# Reading a minibinder's interface with an M23 metallopeptidase

The target is an M23 family metallopeptidase from the Terrabacteria group, possibly a single domain of it. Its binding site spans several strands, neighboring loops and a helix.

Target sequence: MVKEIVIHPVYDHAYYCFEHPEGQLTSLGDAVGVDCVIHKFVDGWMRAYKGDGTQNEDWYGWGADVLAPFDGIVADIYVNPTTNKPGHFEQSRASAIHFTHNCDETHVLYAHIMDVCVEKGEQVKAGQVVAKVGNNGFSRHPHLHIGAWRNNVPLQVRFDLSLMGKQFSAYGEGRYYK

Starting binder, 72 residues: MKLREITKLELSFRYKGHKVDVSIRRNKETGIVTVFLRYRGQRFYVPVDEDEELKDVILNALHIYELVRRFR

A model of the two together, with the target as the first chain:
Amino acid sequence: MVKEIVIHPVYDHAYYCFEHPEGQLTSLGDAVGVDCVIHKFVDGWMRAYKGDGTQNEDWYGWGADVLAPFDGIVADIYVNPTTNKPGHFEQSRASAIHFTHNCDETHVLYAHIMDVCVEKGEQVKAGQVVAKVGNNGFSRHPHLHIGAWRNNVPLQVRFDLSLMGKQFSAYGEGRYYK
Amino acid sequence: MKLREITKLELSFRYKGHKVDVSIRRNKETGIVTVFLRYRGQRFYVPVDEDEELKDVILNALHIYELVRRFR
Repeated sequence: MVKEIVIHPVYDHAYYCFEHPEGQLTSLGDAVGVDCVIHKFVDGWMRAYKGDGTQNEDWYGWGADVLAPFDGIVADIYVNPTTNKPGHFEQSRASAIHFTHNCDETHVLYAHIMDVCVEKGEQVKAGQVVAKVGNNGFSRHPHLHIGAWRNNVPLQVRFDLSLMGKQFSAYGEGRYYK
Repeated sequence: MKLREITKLELSFRYKGHKVDVSIRRNKETGIVTVFLRYRGQRFYVPVDEDEELKDVILNALHIYELVRRFR
């Protein structure tokens, strides 16, 4: 059974998550991962994009702030300067930040980002803005991909629901809109 | 039925010709419920407020899956 890690919410906005089953992405270097897509309530429905979604700017997550997963260190950064159009992709390395947690050899990788605003070796706090959501590499739409592992064993990503609850309370009415 | 009224859930049904499996995981301290779905071979989930109606959450999660799947 795949072990879990709980991290800080990656957005200050509502999102849903697509899980990758163990082994699905092994050819890409991922064993387990999750894709986090921002959504918004529009006319009573949860939507990921306005219009037909064929432009990155149609996606509510495009350019949204990405938040650090825990108190830790930026171990590495890779920048892919290209940007895909929705529905298309390149089989190339995505822009990514690699985080390490100090005490337990835990690693988290964020991918498909842009506008990275931290540096290799920098200490970060959980919830600190580190980048924006982009669309590059092996990605067909704006989203954040997350991989996690400890001692080379993949971890299933979960999010701190207590912190999410505080965010929901800030929106009022029991719904998480902005 | 609001999610706050549900202690445990294991639900299966068909949607557009495919099986849907639904379960929940609750955080009692914050009133946040994570609704997990498996549909068309994809596992996905959404954290939501416990004041949400179960049916609405399920239908909206399936709706956004279909919107996003068009690009995946």

Every structure and effect on binding described here is computed rather than measured. Each variant changes the binder and is compared with the baseline, the best design so far.

## V48→A/F71→P

Problem: Is predicted binding lower or higher after V48→A/F71→P?

Solution: Much lower. In the baseline, V48 touches target Y176, while F71 nestles among target residues including Y49, W59 and H141. The variant cannot be placed reliably. Both side chains shrink, and proline may also disturb the binder's helix.

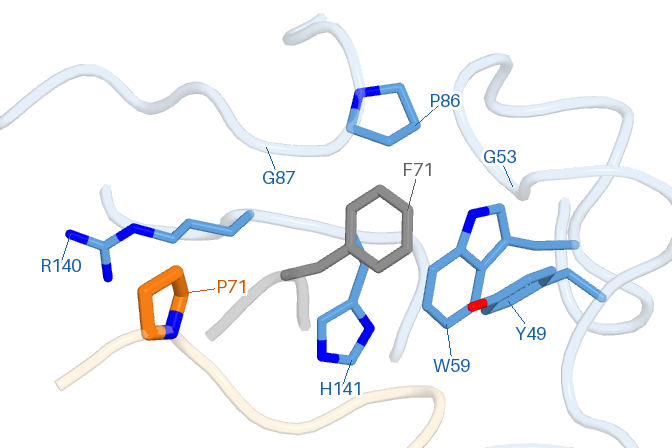
F71→P is overlaid on the earlier pose, with the old side chain gray, the new orange, and target residues, including Y49, W59 and H141, blue. The close-ups each come from a single predicted structure, whose polar contacts are dashed; the text follows the consensus of the predictions, so the two can differ.

## E52→K/R70→E

Problem: What happens to binding if we introduce E52→K/R70→E?

Solution: Predicted binding decreases sharply. Binder loop residue 52 trades a salt bridge with target R175 for contact with F41, and helix residue 70 loses its hydrogen bond to target Y49. Either charge reversal could be responsible.

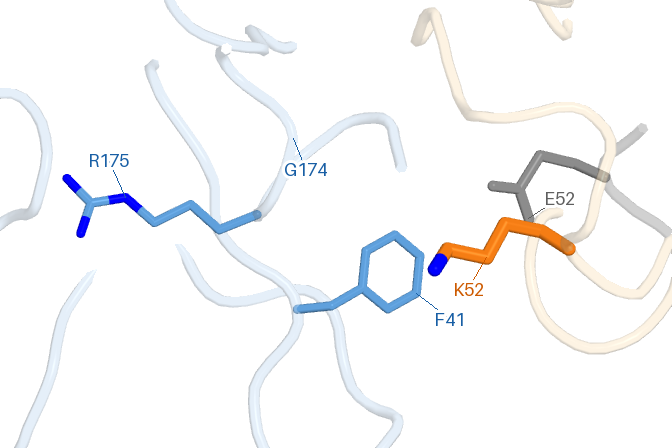
E52→K appears with target F41 and R175.

## R25→V/F71→V

Problem: Would you expect R25→V/F71→V to loosen the binder's hold?

Solution: Yes, the modelled hold loosens greatly, leaving no dependable pose. Valine cannot reproduce R25's salt bridge with target E4, and is probably too short to fill F71's place against target Y49 and W59.

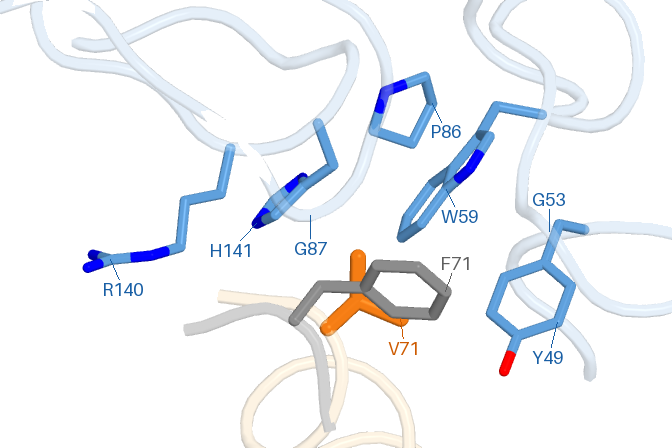
F71→V appears with target Y49, W59 and H141.

## I32→L/I64→F

Problem: True or false: I32→L/I64→F strengthens binding.

Solution: True, predicted binding improves, and this becomes the baseline. On the binder's helix, F64 keeps isoleucine's packing partners and adds target F18 and V37. On strand 3, L32 adds target M164 and Y177. Fuller hydrophobic packing may explain the gain, though neither change is tested alone.

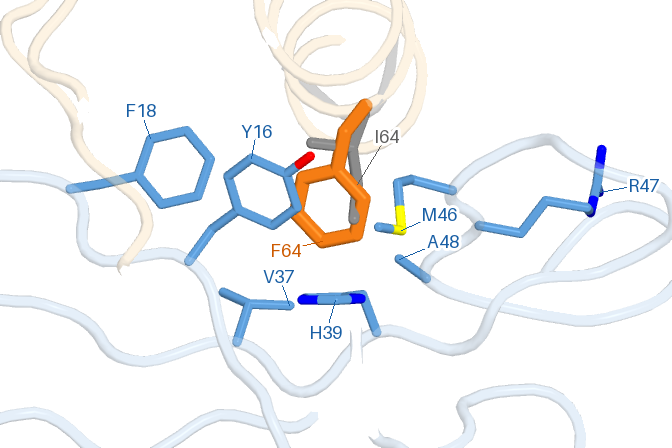
I64→F appears with target Y16, F18 and V37.

## V46→P/F64→Y

Problem: Does V46→P/F64→Y reduce how well the binder holds on?

Solution: Yes, the predicted hold is greatly reduced. P46 still touches target Y16, but Y64 loses target V37, M46 and R47. Proline may distort the binder's strand 4, and the added hydroxyl may suit the pocket poorly.

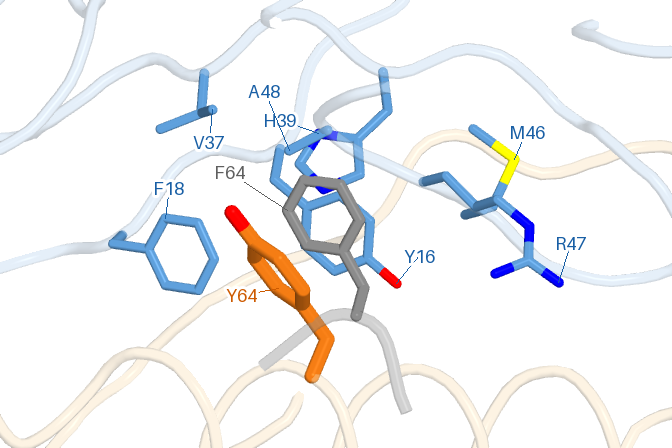
F64→Y appears with target V37, M46 and R47.

## Y65→S/R70→F

Problem: What is the net effect of Y65→S/R70→F?

Solution: A large loss in predicted binding, with the variant's placement uncertain. Baseline Y65 rests against target F18, whereas R70 only grazes target Y49. Losing the aromatic contact is a plausible but unproven cause.

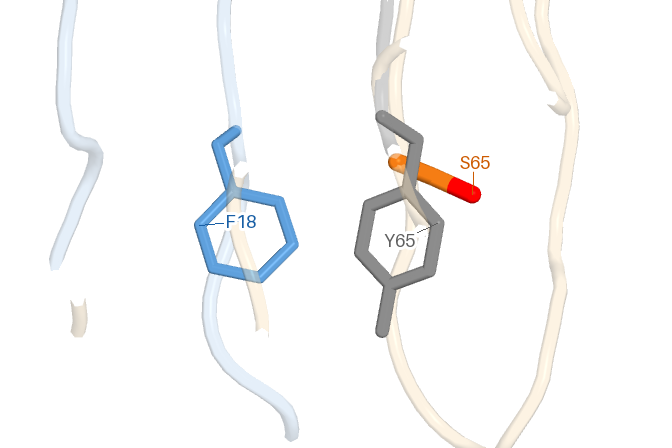
Y65→S appears with target F18.

## V68→L/R70→M

Problem: Is computed binding lower or higher after V68→L/R70→M?

Solution: Lower. Binder helix residue 68 shifts from target H141 to F18, V37 and W59, while M70 remains marginal. Hydrogen bonds from binder L67 to target Y49 and binder R72 to target H141 disappear, suggesting that the bulkier leucine nudges the helix.

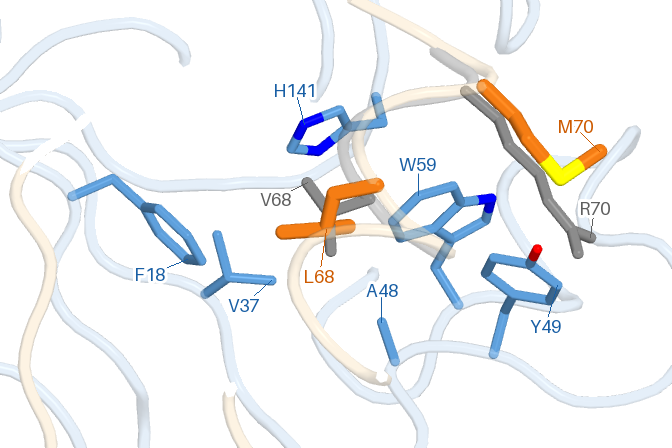
V68→L/R70→M appears with target F18, Y49 and W59.

## F44→S/D49→P

Problem: Suppose we introduce F44→S/D49→P. What happens to binding?

Solution: Predicted binding increases, and both strand 4 changes carry forward. S44 keeps contact with target F18 and adds a hydrogen bond to target Y16, so a small polar group seems well placed. P49 brushes target Y177, where aspartate had no lasting partner. Either change could contribute.

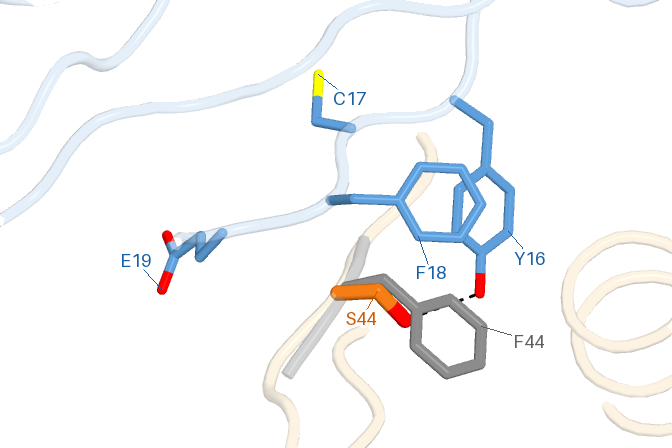
F44→S appears with target Y16 and F18.

## Y45→K/D51→T

Problem: Would you expect Y45→K/D51→T to loosen the hold?

Solution: Yes, the predicted hold loosens drastically, and no reliable pose emerges. Baseline Y45 pairs its backbone with target C17 and lays its ring against C17 and E19. Because binder D51 has no stable contact, losing that ring is the likelier cause.

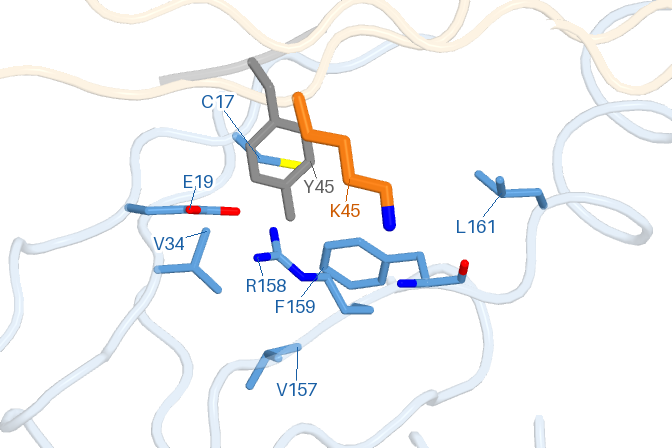
Y45→K appears with target C17, E19 and V157.

## F64→M/R72→K

Problem: True or false: F64→M/R72→K strengthens binding.

Solution: False; predicted binding gets much weaker. M64 loses target F18 and V37, suggesting that a flexible chain fills this pocket less well than a ring. Terminal K72 keeps the salt bridge with target D35 but swaps a hydrogen bond to target H141 for a backbone bond to R140.

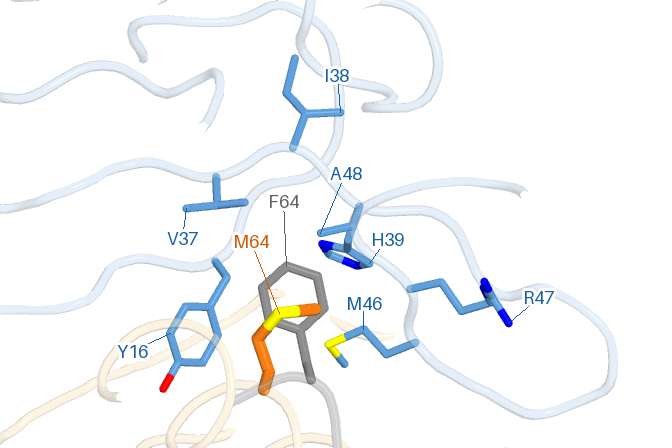
F64→M appears with target Y16, V37 and H39.

## L32→V/P47→N

Problem: Does L32→V/P47→N reduce the binder's hold?

Solution: No, the modelled hold becomes firmer, making this the baseline. V32 keeps target F168 and exchanges M164 and G165 for L161. N47, like proline, touches target L161 and M164, but loses a backbone hydrogen bond to Y177. These contacts do not explain the gain.

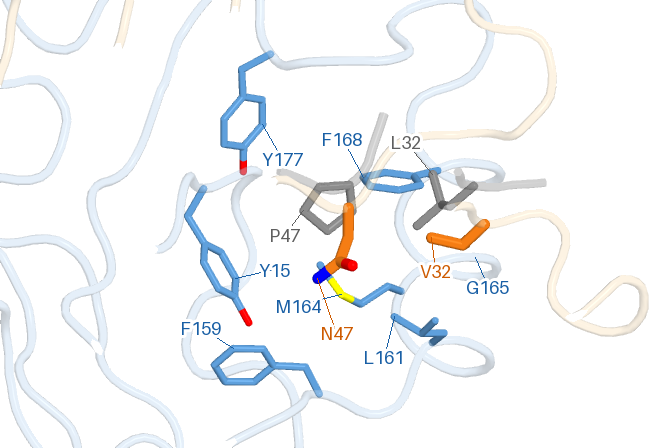
L32→V/P47→N appears with target L161, M164 and F168.

## Y45→F/R72→E

Problem: What is the net effect of Y45→F/R72→E?

Solution: Essentially none is predicted, so the baseline stays. F45 loses the hydrogen bond to target V157 but keeps the strand pairing and adds target V34 and F159. E72 loses the salt bridge with target D35. Neither lost interaction appears essential, although effects could cancel.

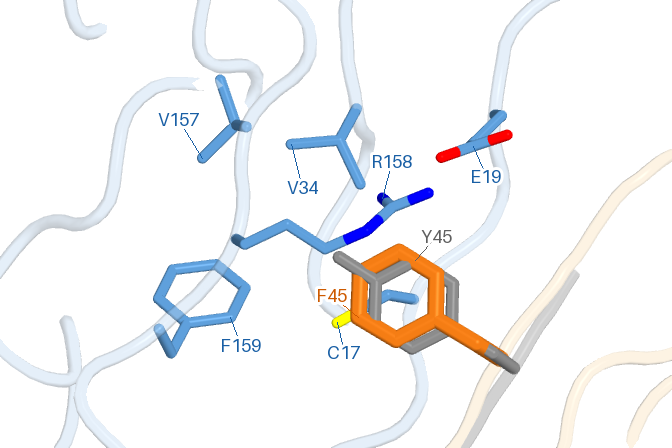
Y45→F appears with target C17, V34 and F159.

## V48→L/F64→Y

Problem: Is predicted binding lower or higher after V48→L/F64→Y?

Solution: Lower. L48 still touches target Y176, and Y64 keeps its packing while hydrogen bonding to the target backbone at V37 and I38. Elsewhere, binder R25 loses target E4 and binder F36 loses target R158. The new bonds may not repay the cost of burying a hydroxyl.

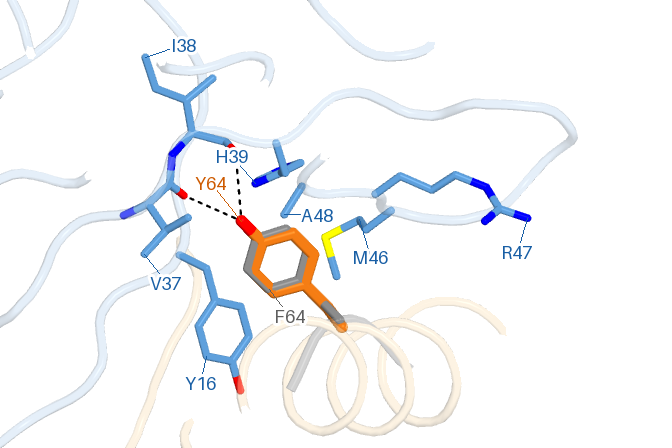
F64→Y appears with target V37, I38 and H39.

## R25→E/R72→M

Problem: What happens to binding with R25→E/R72→M?

Solution: Predicted binding stays about level, and neither change is kept. Salt bridges with target E4 and D35 vanish. Removing R25's repulsion from target R158 may compensate, as may M72's contact with target F18.

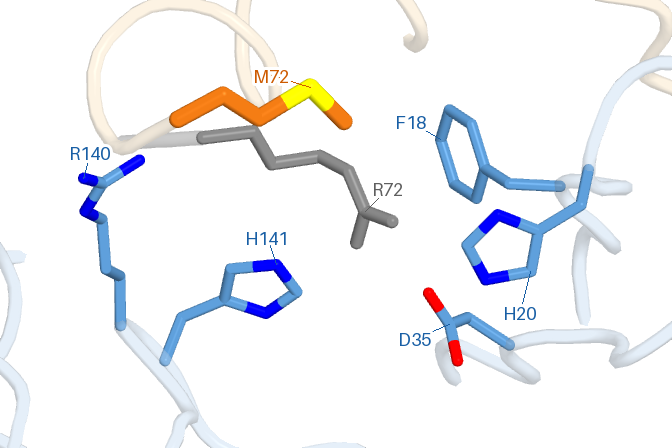
R72→M appears with target F18, D35 and H141.

## F36→Y/E52→K

Problem: Would you expect F36→Y/E52→K to loosen the hold?

Solution: No, the computed hold is about unchanged, and the baseline stands. On strand 3, Y36 eases away from target R158, while binder residue 52 moves from target Y176 to Y177. Here E52 has no salt bridge to lose, which may explain why lysine is tolerated.

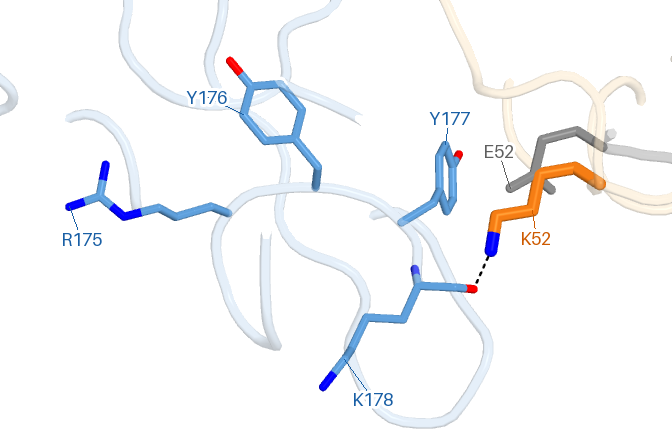
E52→K appears with target R175, Y176 and Y177.

## D51→E/R72→Y

Problem: True or false: D51→E/R72→Y strengthens binding.

Solution: False; predicted binding is essentially unchanged, so the baseline remains. Binder loop residue 51 still lacks a partner. Y72 gives up the salt bridge with target D35 but hydrogen bonds to H141 and leans on R140, perhaps an even trade.

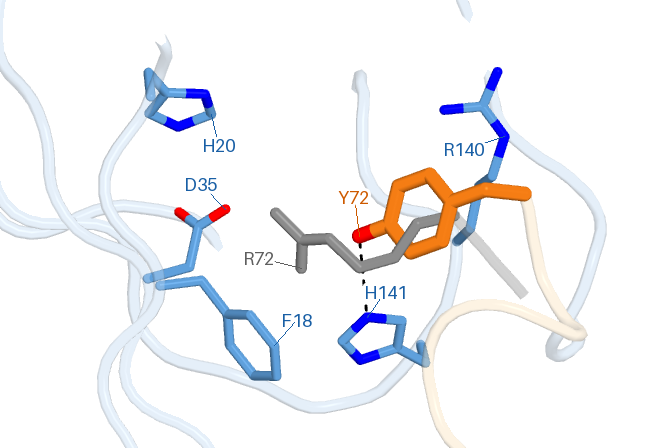
R72→Y appears with target D35, R140 and H141.

## H63→I/R70→V

Problem: Does H63→I/R70→V reduce how well the binder holds on?

Solution: No, the predicted hold is largely unaffected, and neither change carries forward. I63 meets target W45 as histidine does, and V70 forfeits only a glancing contact with target Y49.

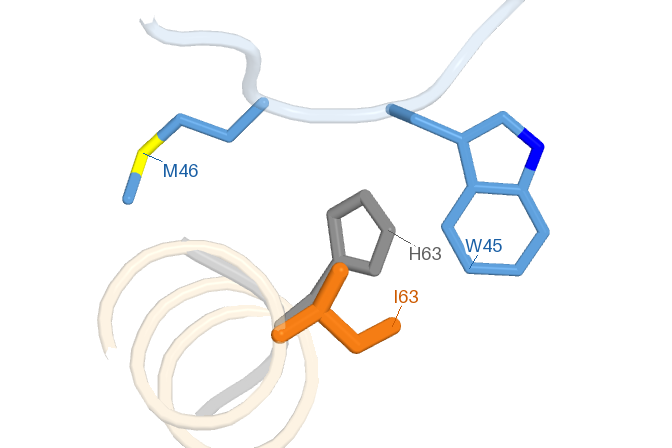
H63→I appears with target W45 and M46.

## T30→A/Y45→H

Problem: What is the net effect of T30→A/Y45→H?

Solution: No appreciable effect is predicted, leaving the baseline in place. Binder loop residue A30 keeps target L161 but loses S162. H45 preserves the strand pairing and hydrogen bonds to target E19 instead of V157, again suggesting that different rings can serve here.

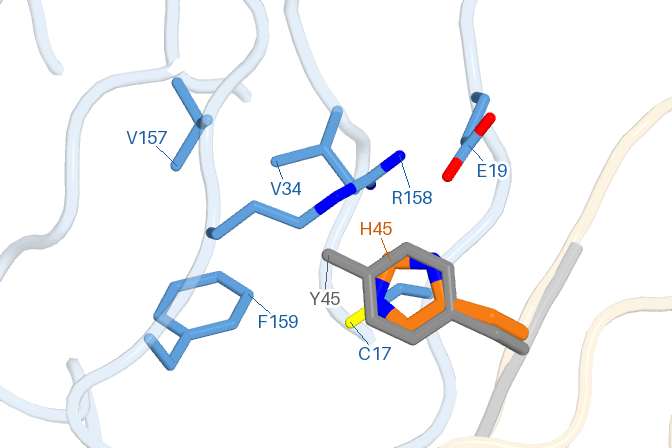
Y45→H appears with target C17, E19 and V157.

## The resulting design

The best design carries I32→V/F44→S/P47→N/D49→P/I64→F and is predicted to bind far better than the start.

Final sequence: MKLREITKLELSFRYKGHKVDVSIRRNKETGVVTVFLRYRGQRSYVNVPEDEELKDVILNALHFYELVRRFR

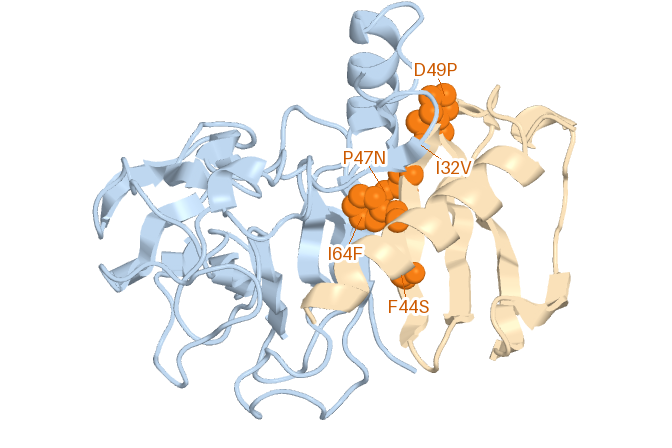
The final complex shows the target in pale blue, the binder in pale orange, and side chains that differ from the start as orange spheres.

## What this target wants

The predictions favor a binder that pairs a strand with target C17 and E19 and lays a helix over the neighboring aromatic surface. Because changes come in pairs, individual preferences are inferences.

On the binder's strands, the favored pattern is a ring at 45, serine at 44 with proline at 49, and valine at 32 with asparagine at 47. On its helix, it is phenylalanine at 64, reaching target F18 and V37, with aromatics at 65 and 71 and compact valine at 68. Binder positions 51, 63, 70 and 72 accept some substitutions, and individual salt bridges look dispensable.

The predictions argue against removing the binder's rings at 45, 65 or 71, and against tyrosine or methionine at 64, leucine at 68 and proline at 46.